The target is the BRCT domain of the Pescadillo homolog from Laccaria bicolor. Its site is a largely hydrophobic patch formed by helices and bordered by polar side chains and loops, and the binder is a 119-residue nanobody. All structures and binding effects described here are computed, not measured.

Target sequence: LSTSLFSPYTFFLSREVSRPIFEFMVRSFGGKIGWSASFGSGSPFEETDETITHVIIDRPLVGREESPSQRELRLRRKYVQPQWIVDCINSGKILLEGPYGQ

Starting nanobody, numbered sequentially rather than by an antibody scheme: QVQLQESGGGLVQAGGSLRLSCAASGYISDIVIVGWYRQAPGKEREFVAAILYSGLLYYADSVKGRFTISRDNAKNTVYLQMNSLKPEDTAVYYCAADTNRRNLWSQYWGQGTQVTVSS

This is the structural model for those sequences.
Amino acid sequence: LSTSLFSPYTFFLSREVSRPIFEFMVRSFGGKIGWSASFGSGSPFEETDETITHVIIDRPLVGREESPSQRELRLRRKYVQPQWIVDCINSGKILLEGPYGQ
Amino acid sequence: QVQLQESGGGLVQAGGSLRLSCAASGYISDIVIVGWYRQAPGKEREFVAAILYSGLLYYADSVKGRFTISRDNAKNTVYLQMNSLKPEDTAVYYCAADTNRRNLWSQYWGQGTQVTVSS
């Protein structure tokens, strides 16, 4: 139900300045969330954690060189804008990630 | 761009009340979230309360039942009514707006307003 809406998901936040509100929202709805150590202390896991299901991005990803292992992690994850989290909460259900992937 | 101006801070005795205001200007139609955050000396900034564009409200456990967030759309202003204030509520309070414009998420902060609760 809505209080466990995100319980299957592990998020990695790429944008530190919005961390307090997204940390609160994700955890309030049962999800796990982490962030880069360079953005602050206290993250329960690193970006390389294989359990991450969703990466929250605040702008389109640009082409960068990546290792084969980085590519494998990227292909297993969903990359969504922060709006996806907000809209899922507002609707009470998990929306398709695709429209939020840009 | 969004500009935010907080007001309403001050010195108050424990048990008292204050109302903070966050007036927004600029491209305010892009705002998705308006939130209040606070930072005491030597501590990390923490979430206090937020109102989503839909009208949904969220509160940190430490303020639930004592603080109320509300919005006046005609004045483009979000308020934080703080009742039953305690010395541990002493902090600089910041208003922040999260915006979404063509898949570019941005956050804007006010300058902060000091709230001091004396025992």
């Amino acid at each position: 139900l809505s209080t466990s809406l995100f319980s299957p998901y592990t998020f990695f936040l790429s944008r530190e300045v919005s961390r307090p509100i997204f940390e609160f929202m994700v955890r309030s709805f049962g999800g796990k969330i982490g962030w880069s150590a360079s953005f602050g202390s206290g993250s329960p896991f690193e970006e390389t954690d294989e359990t991450i299901t969703h990466v929250i991005i605040d702008r389109p990803l640009v082409g960068r060189e990546e290792s084969p292992s980085q590519r494998e992690l990227r292909l297993r994850r969903k990359y969504v804008q922060p709006q996806w989290i907000v809209d899922c909460i507002n609707s009470g259900k998990i929306l398709l990630e695709g429209p939020y992937g840009q | 761009q969004v500009q935010l101006q907080e007001s309403g801070g001050g010195l108050v005795q424990a048990g008292g009340s204050l109302r903070l205001s966050c007036a927004a200007s600029g491209y305010i139609s892009d705002i998705v979230i308006v939130g209040w955050y606070r930072q005491a000396p030597g501590k990390e900034r923490e979430f206090v309360a937020a109102i989503l564009y839909s009208g949904l409200l969220y509160y940190a456990d430490s303020v639930k039942g004592r603080f109320t967030i509300s919005r006046d759309n005609a004045k483009n202003t979000v308020y934080l009514q703080m009742n039953s204030l305690k010395p541990e509520d002493t902090a600089v309070y910041y208003c922040a707006a999260d915006t979404n414009r063509r898949n570019l998420w941005s956050q804007y902060w006010g300058q902060g307003t000091q709230v001091t609760v004396s025992s």

In the starting model, CDR1 lies against target I21, F22, Q83 and V86. CDR2 reaches from target F24 and F29 to D87 and N90, while CDR3 meets the regions around target S18, D58 and P82. Framework residues also contribute, with binder Y37 and F47 covering target P20.

The first round combines L56F and Y59L in CDR2 with N100P in CDR3. Binder L56 rests on target N90, Y59 grazes target F24, and N100 hydrogen-bonds to target Q83. For this binder, the combination is predicted to hinder binding severely. No reliable complex emerges. Proline removes a hydrogen-bonding amide and constrains the loop, which may matter, but the three effects cannot be separated.

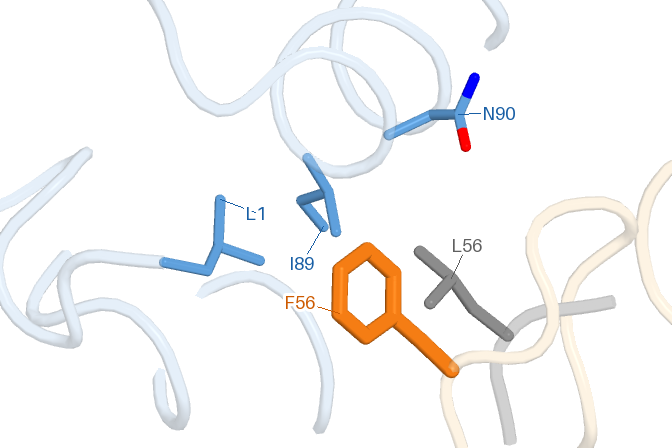
L56F is shown near target L1, I89 and N90, with the old side chain in gray, the new one in orange and target residues in blue. In every panel, a dashed line is a polar contact in that particular model; the text follows the consensus of the predictions, so the two can differ.

The second round makes L52Q in CDR2, where leucine contacts target V86. With this mutation, predicted binding goes down. The nanobody adopts a different pose in which glutamine has no stable partner, suggesting that a polar amide is a poor substitute for a hydrocarbon beside valine.

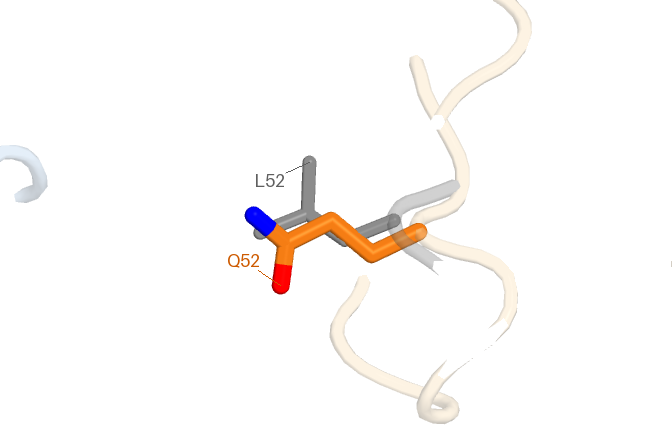
L52Q is shown with the old binder laid onto the new pose and no target residue near enough to draw.

The third round tests N103Y in CDR3. The asparagine hydrogen-bonds to target Q81 and lies against both Q81 and Q102. Once N103Y is introduced, the modelled interaction strengthens, and this variant becomes the best design so far. Tyrosine rests on target Q81 without the hydrogen bond. That bond therefore appears dispensable, perhaps because water can satisfy the glutamine equally well.

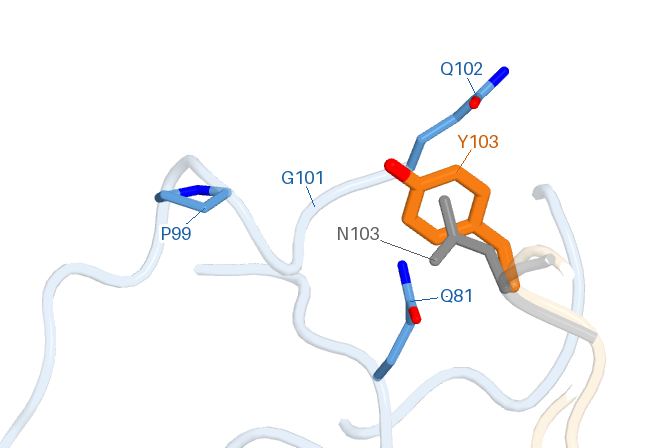
N103Y is shown with target Q81, P99, G101 and Q102.

With Y103 carried forward, the fourth round makes Y53D in CDR2. Binder Y53 leans on target V86 and N90 and hydrogen-bonds to D87 and N90. The variant is predicted to bind far less tightly than the best design so far. It cannot be placed reliably on the target, plausibly because aspartate gives up the ring and brings a negative charge toward target D87.

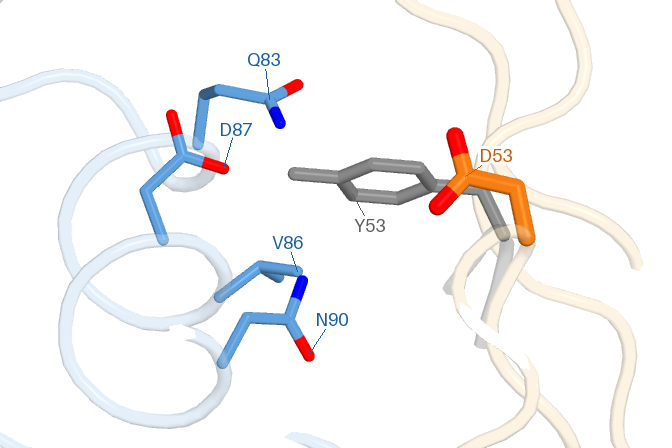
Y53D is overlaid on the earlier pose beside target Q83, V86, D87 and N90.

The fifth round alters every CDR through V32P, S54N and W105H. Binder V32 contacts target Q83 and V86, and S54 hydrogen-bonds to target N90. Binder W105 sits against target F22, D58, P82 and Q83, with a hydrogen bond between its backbone and that of D58. Together, the mutations greatly hinder computed binding. No dependable pose is found. Shrinking the tryptophan or straining CDR1 with proline could each be responsible.

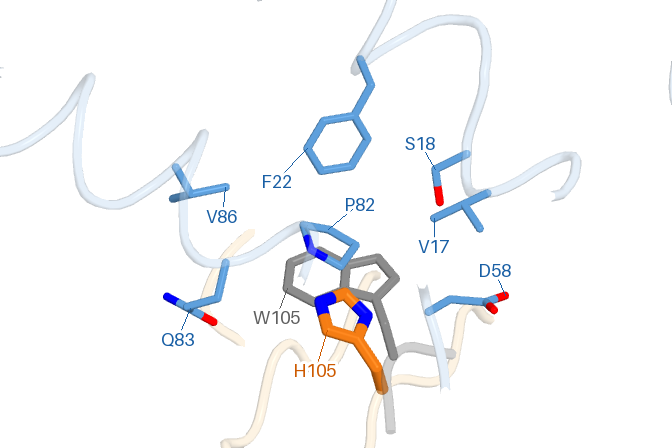
W105H is overlaid on the earlier pose among target residues including F22, D58, P82 and Q83.

The sixth round makes I33M in CDR1, where isoleucine touches target I21 and F22. Here, predicted binding goes down. Methionine keeps both partners and also reaches target M25, so the contacts alone do not explain the decline. One possibility is that a longer, more flexible chain fits less well than a compact, branched one.

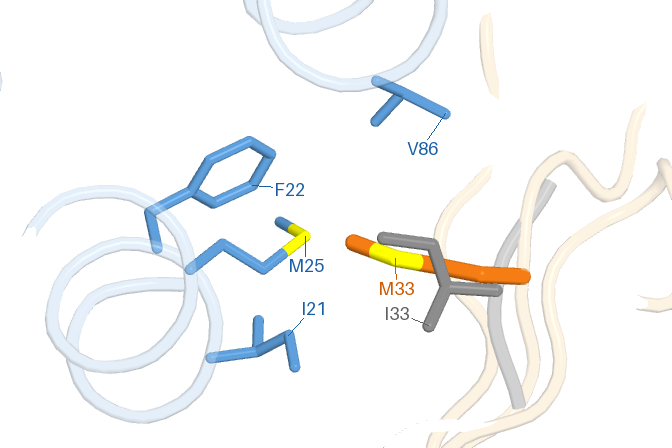
I33M is shown with target I21, F22, M25 and V86.

In the seventh round, S54H replaces the CDR2 serine that hydrogen-bonds to target N90. Once histidine is introduced, the modelled interaction weakens. It preserves the bond and also presses against N90, but neighbouring binder Y53 loses its own hydrogen bond to that residue. The larger side chain may gain contact at its neighbour's expense.

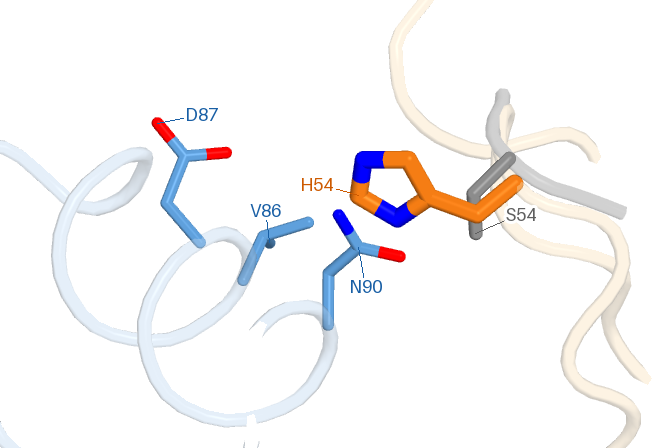
S54H is shown with target V86, D87 and N90.

The eighth round joins Y53R to the CDR3 mutations D98T and L104I. Binder Y53 engages target V86, D87 and N90, D98 hydrogen-bonds to target S18, and L104 lies against target R59. This variant is expected to bind much less tightly than the best design so far. Its placement is uncertain. Arginine could in principle pair with target D87, but any such benefit seems outweighed in this combination.

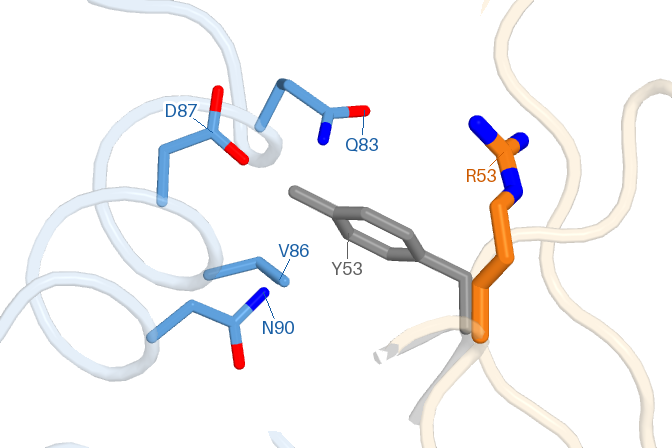
Y53R is overlaid on the earlier pose beside target Q83, V86, D87 and N90.

The ninth round makes W105Y alone, exchanging the CDR3 ring that meets target F22, D58, P82 and Q83. For this binder, the mutation is predicted to hinder binding severely. The model yields no trustworthy complex. Aromatic character alone appears insufficient, and the broad, fused rings of tryptophan probably span these partners in a way that tyrosine cannot.

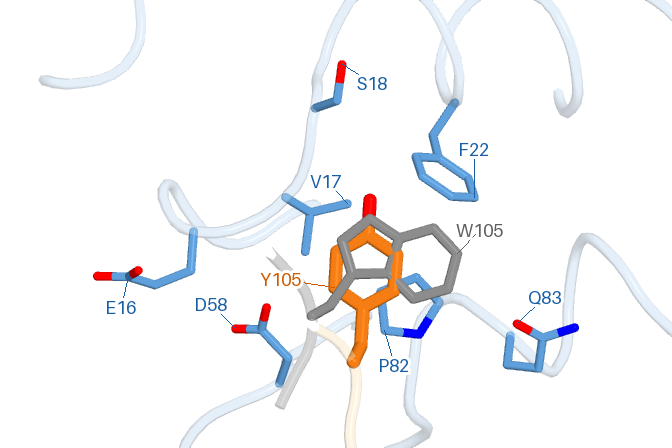
W105Y is shown among target residues including S18, F22, D58, P82 and Q83.

The tenth round introduces I33W at the CDR1 position facing target I21 and F22. Computed binding goes down sharply, and no convincing pose remains. Taken with the milder loss for methionine, this suggests that space here is limited and that extra hydrophobic bulk obstructs the fit.

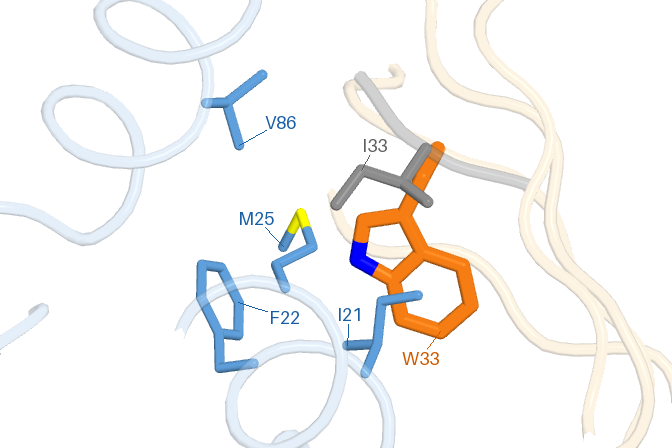
I33W is shown with target I21, F22, M25 and V86.

The eleventh round combines L56R and Y58L in CDR2 with Y103G in CDR3. Beforehand, binder L56 contacts target N90, Y58 contacts target F24 and F29, and Y103 contacts target Q81. Once these mutations are introduced, the predicted interaction strengthens greatly, and all three are carried forward in the best design so far.

Binder R56 now lies along target I89 and hydrogen-bonds to its backbone, L58 settles against target M25 and F29, and G103 only skims target D58, R59 and Q81. Elsewhere, binder I33 exchanges target F22 for V86, and binder S54 adds close contact with target N90. Arginine plausibly supplies the reach to donate a bond to a backbone carbonyl, while leucine may suit the hydrophobic helix surface. No single mutation can be credited, although a ring at binder position 103 is evidently not required.

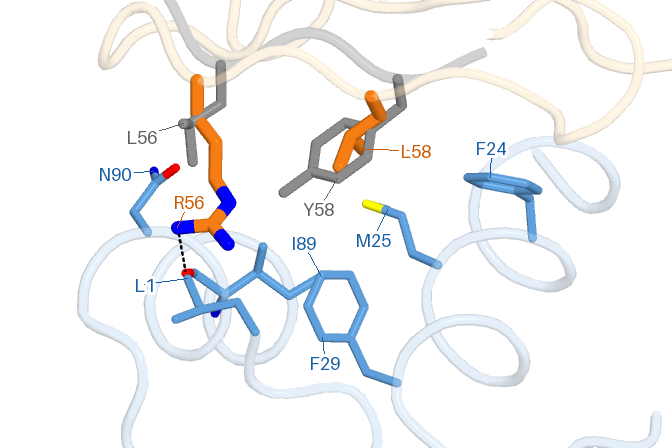
Y58L and L56R are shown with target L1, F24, M25, F29, I89 and N90.

The twelfth round applies L58V, D98G and W105S. Binder L58 touches target M25 and F29, while D98 and now W105 both hydrogen-bond to target S18. The tryptophan still lies against target F22, D58, P82 and Q83. The variant is predicted to bind far less tightly than the best design so far. Its position is unresolved. Every replacement is smaller, so lost packing and hydrogen bonds are likely causes, in keeping with the sensitivity seen for W105Y.

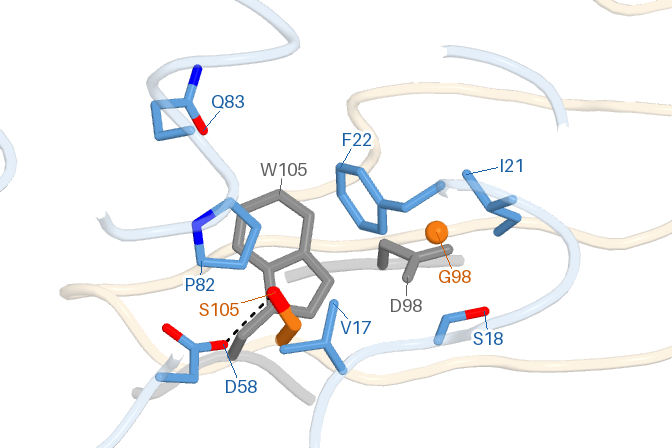
W105S and D98G are shown among target residues including S18, F22, D58 and P82.

The thirteenth round makes I28T at a CDR1 position with no persistent target contact. For this binder, the mutation is essentially binding-neutral in the prediction, and it is not retained. Threonine likewise finds no partner, which probably explains why the added polarity matters little.

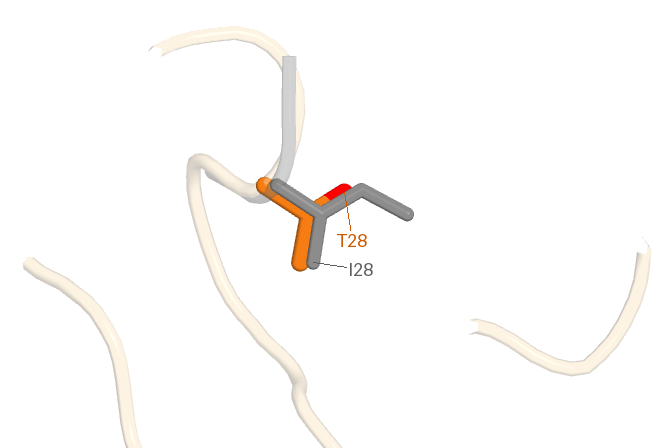
I28T is shown with no target residue near enough to draw.

The fourteenth round tests V32H in CDR1, where valine rests on target Q83 and V86. With histidine, predicted binding falls steeply. The pose shifts and H32 makes no lasting contact. Binder I33 also leaves target V86, R56 loses its bond to the backbone of target I89, and W105 loses its bond to target S18. A larger, polar ring seems not to fit here, displacing contacts across all three CDRs.

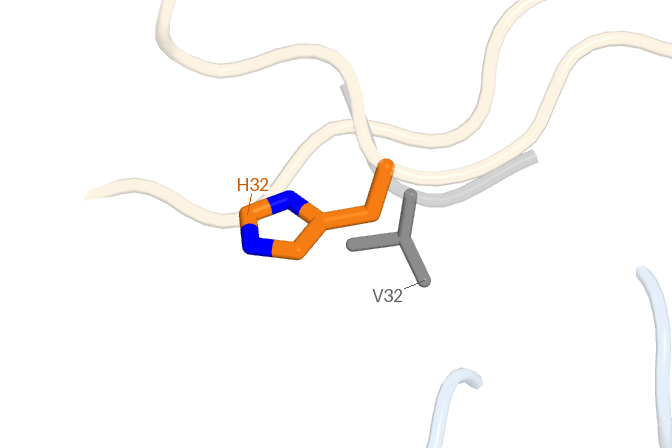
V32H is shown with the old binder laid onto the new pose and no target residue near enough to draw.

The fifteenth round combines V32L, Y53V and L58G. Binder V32 meets target Q83 and V86, Y53 touches target V86 and hydrogen-bonds to D87, and binder L58 covers target M25 and F29. Once these mutations are introduced, the computed interaction weakens drastically. No pose can be assigned with confidence. Losing the tyrosine hydroxyl and the side chain at position 58 may both contribute, as may crowding at position 32.

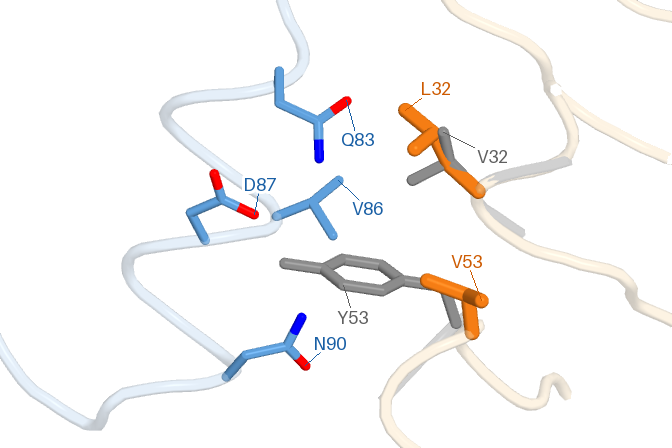
Y53V and V32L are overlaid on the earlier pose beside target Q83, V86, D87 and N90.

The sixteenth round makes S54N, D98I and W105H. Binder S54 hydrogen-bonds to target N90, D98 and W105 bond to target S18, and the tryptophan also spans target F22, D58, P82 and Q83. This variant is expected to bind much less tightly than the best design so far. It has no well-defined placement. A smaller ring at position 105 is again a plausible cause, and isoleucine cannot replace the aspartate's hydrogen bond, but neither effect is isolated.

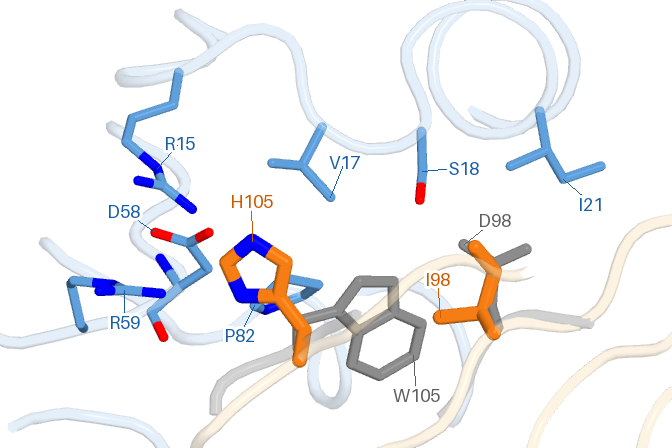
W105H and D98I are overlaid on the earlier pose among target residues including S18, D58 and P82.

The best design overall comes from the eleventh round and differs from the start by L56R, Y58L and N103G. Its interface is modelled with confidence, and its predicted binding is far better than that of the starting nanobody.

Final sequence: QVQLQESGGGLVQAGGSLRLSCAASGYISDIVIVGWYRQAPGKEREFVAAILYSGRLLYADSVKGRFTISRDNAKNTVYLQMNSLKPEDTAVYYCAADTNRRGLWSQYWGQGTQVTVSS

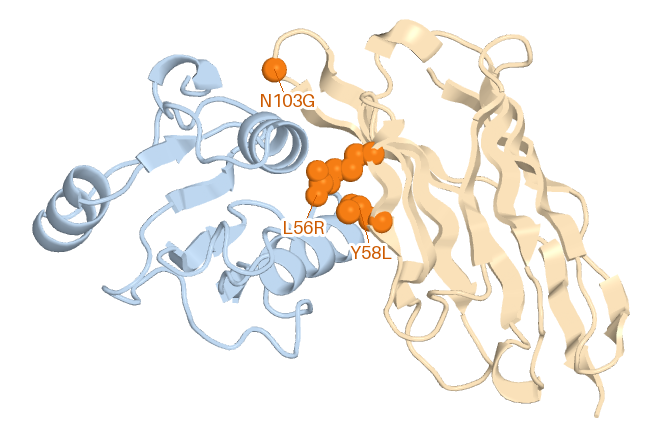
The whole final complex is shown with the target in pale blue, the binder in pale orange and the side chains that differ from the start as orange spheres.

Against this target, the predictions favor closely fitted hydrophobic side chains bordered by hydrogen bonds. Binder position 105 calls for tryptophan against target F22, D58, P82 and Q83. Positions 32 and 33 suit compact, branched residues, with valine and isoleucine together covering target I21, Q83 and V86. In CDR2, the models prefer leucine at 52, tyrosine at 53 to link target V86 and D87, and a small serine at 54 beside target N90. They also favor arginine at 56 reaching the backbone of target I89, leucine at 58 on target M25 and F29, and glycine at 103, although these are supported only as a set.

Binder D98 and N100 supply hydrogen bonds to target S18 and Q83, and framework Y37 and F47 cover target P20, I21 and F24, but none is tested individually. The predictions argue against extra bulk at binder positions 32, 33 and 54, a polar replacement at 52, an acidic residue facing target D87, and a smaller side chain in place of W105.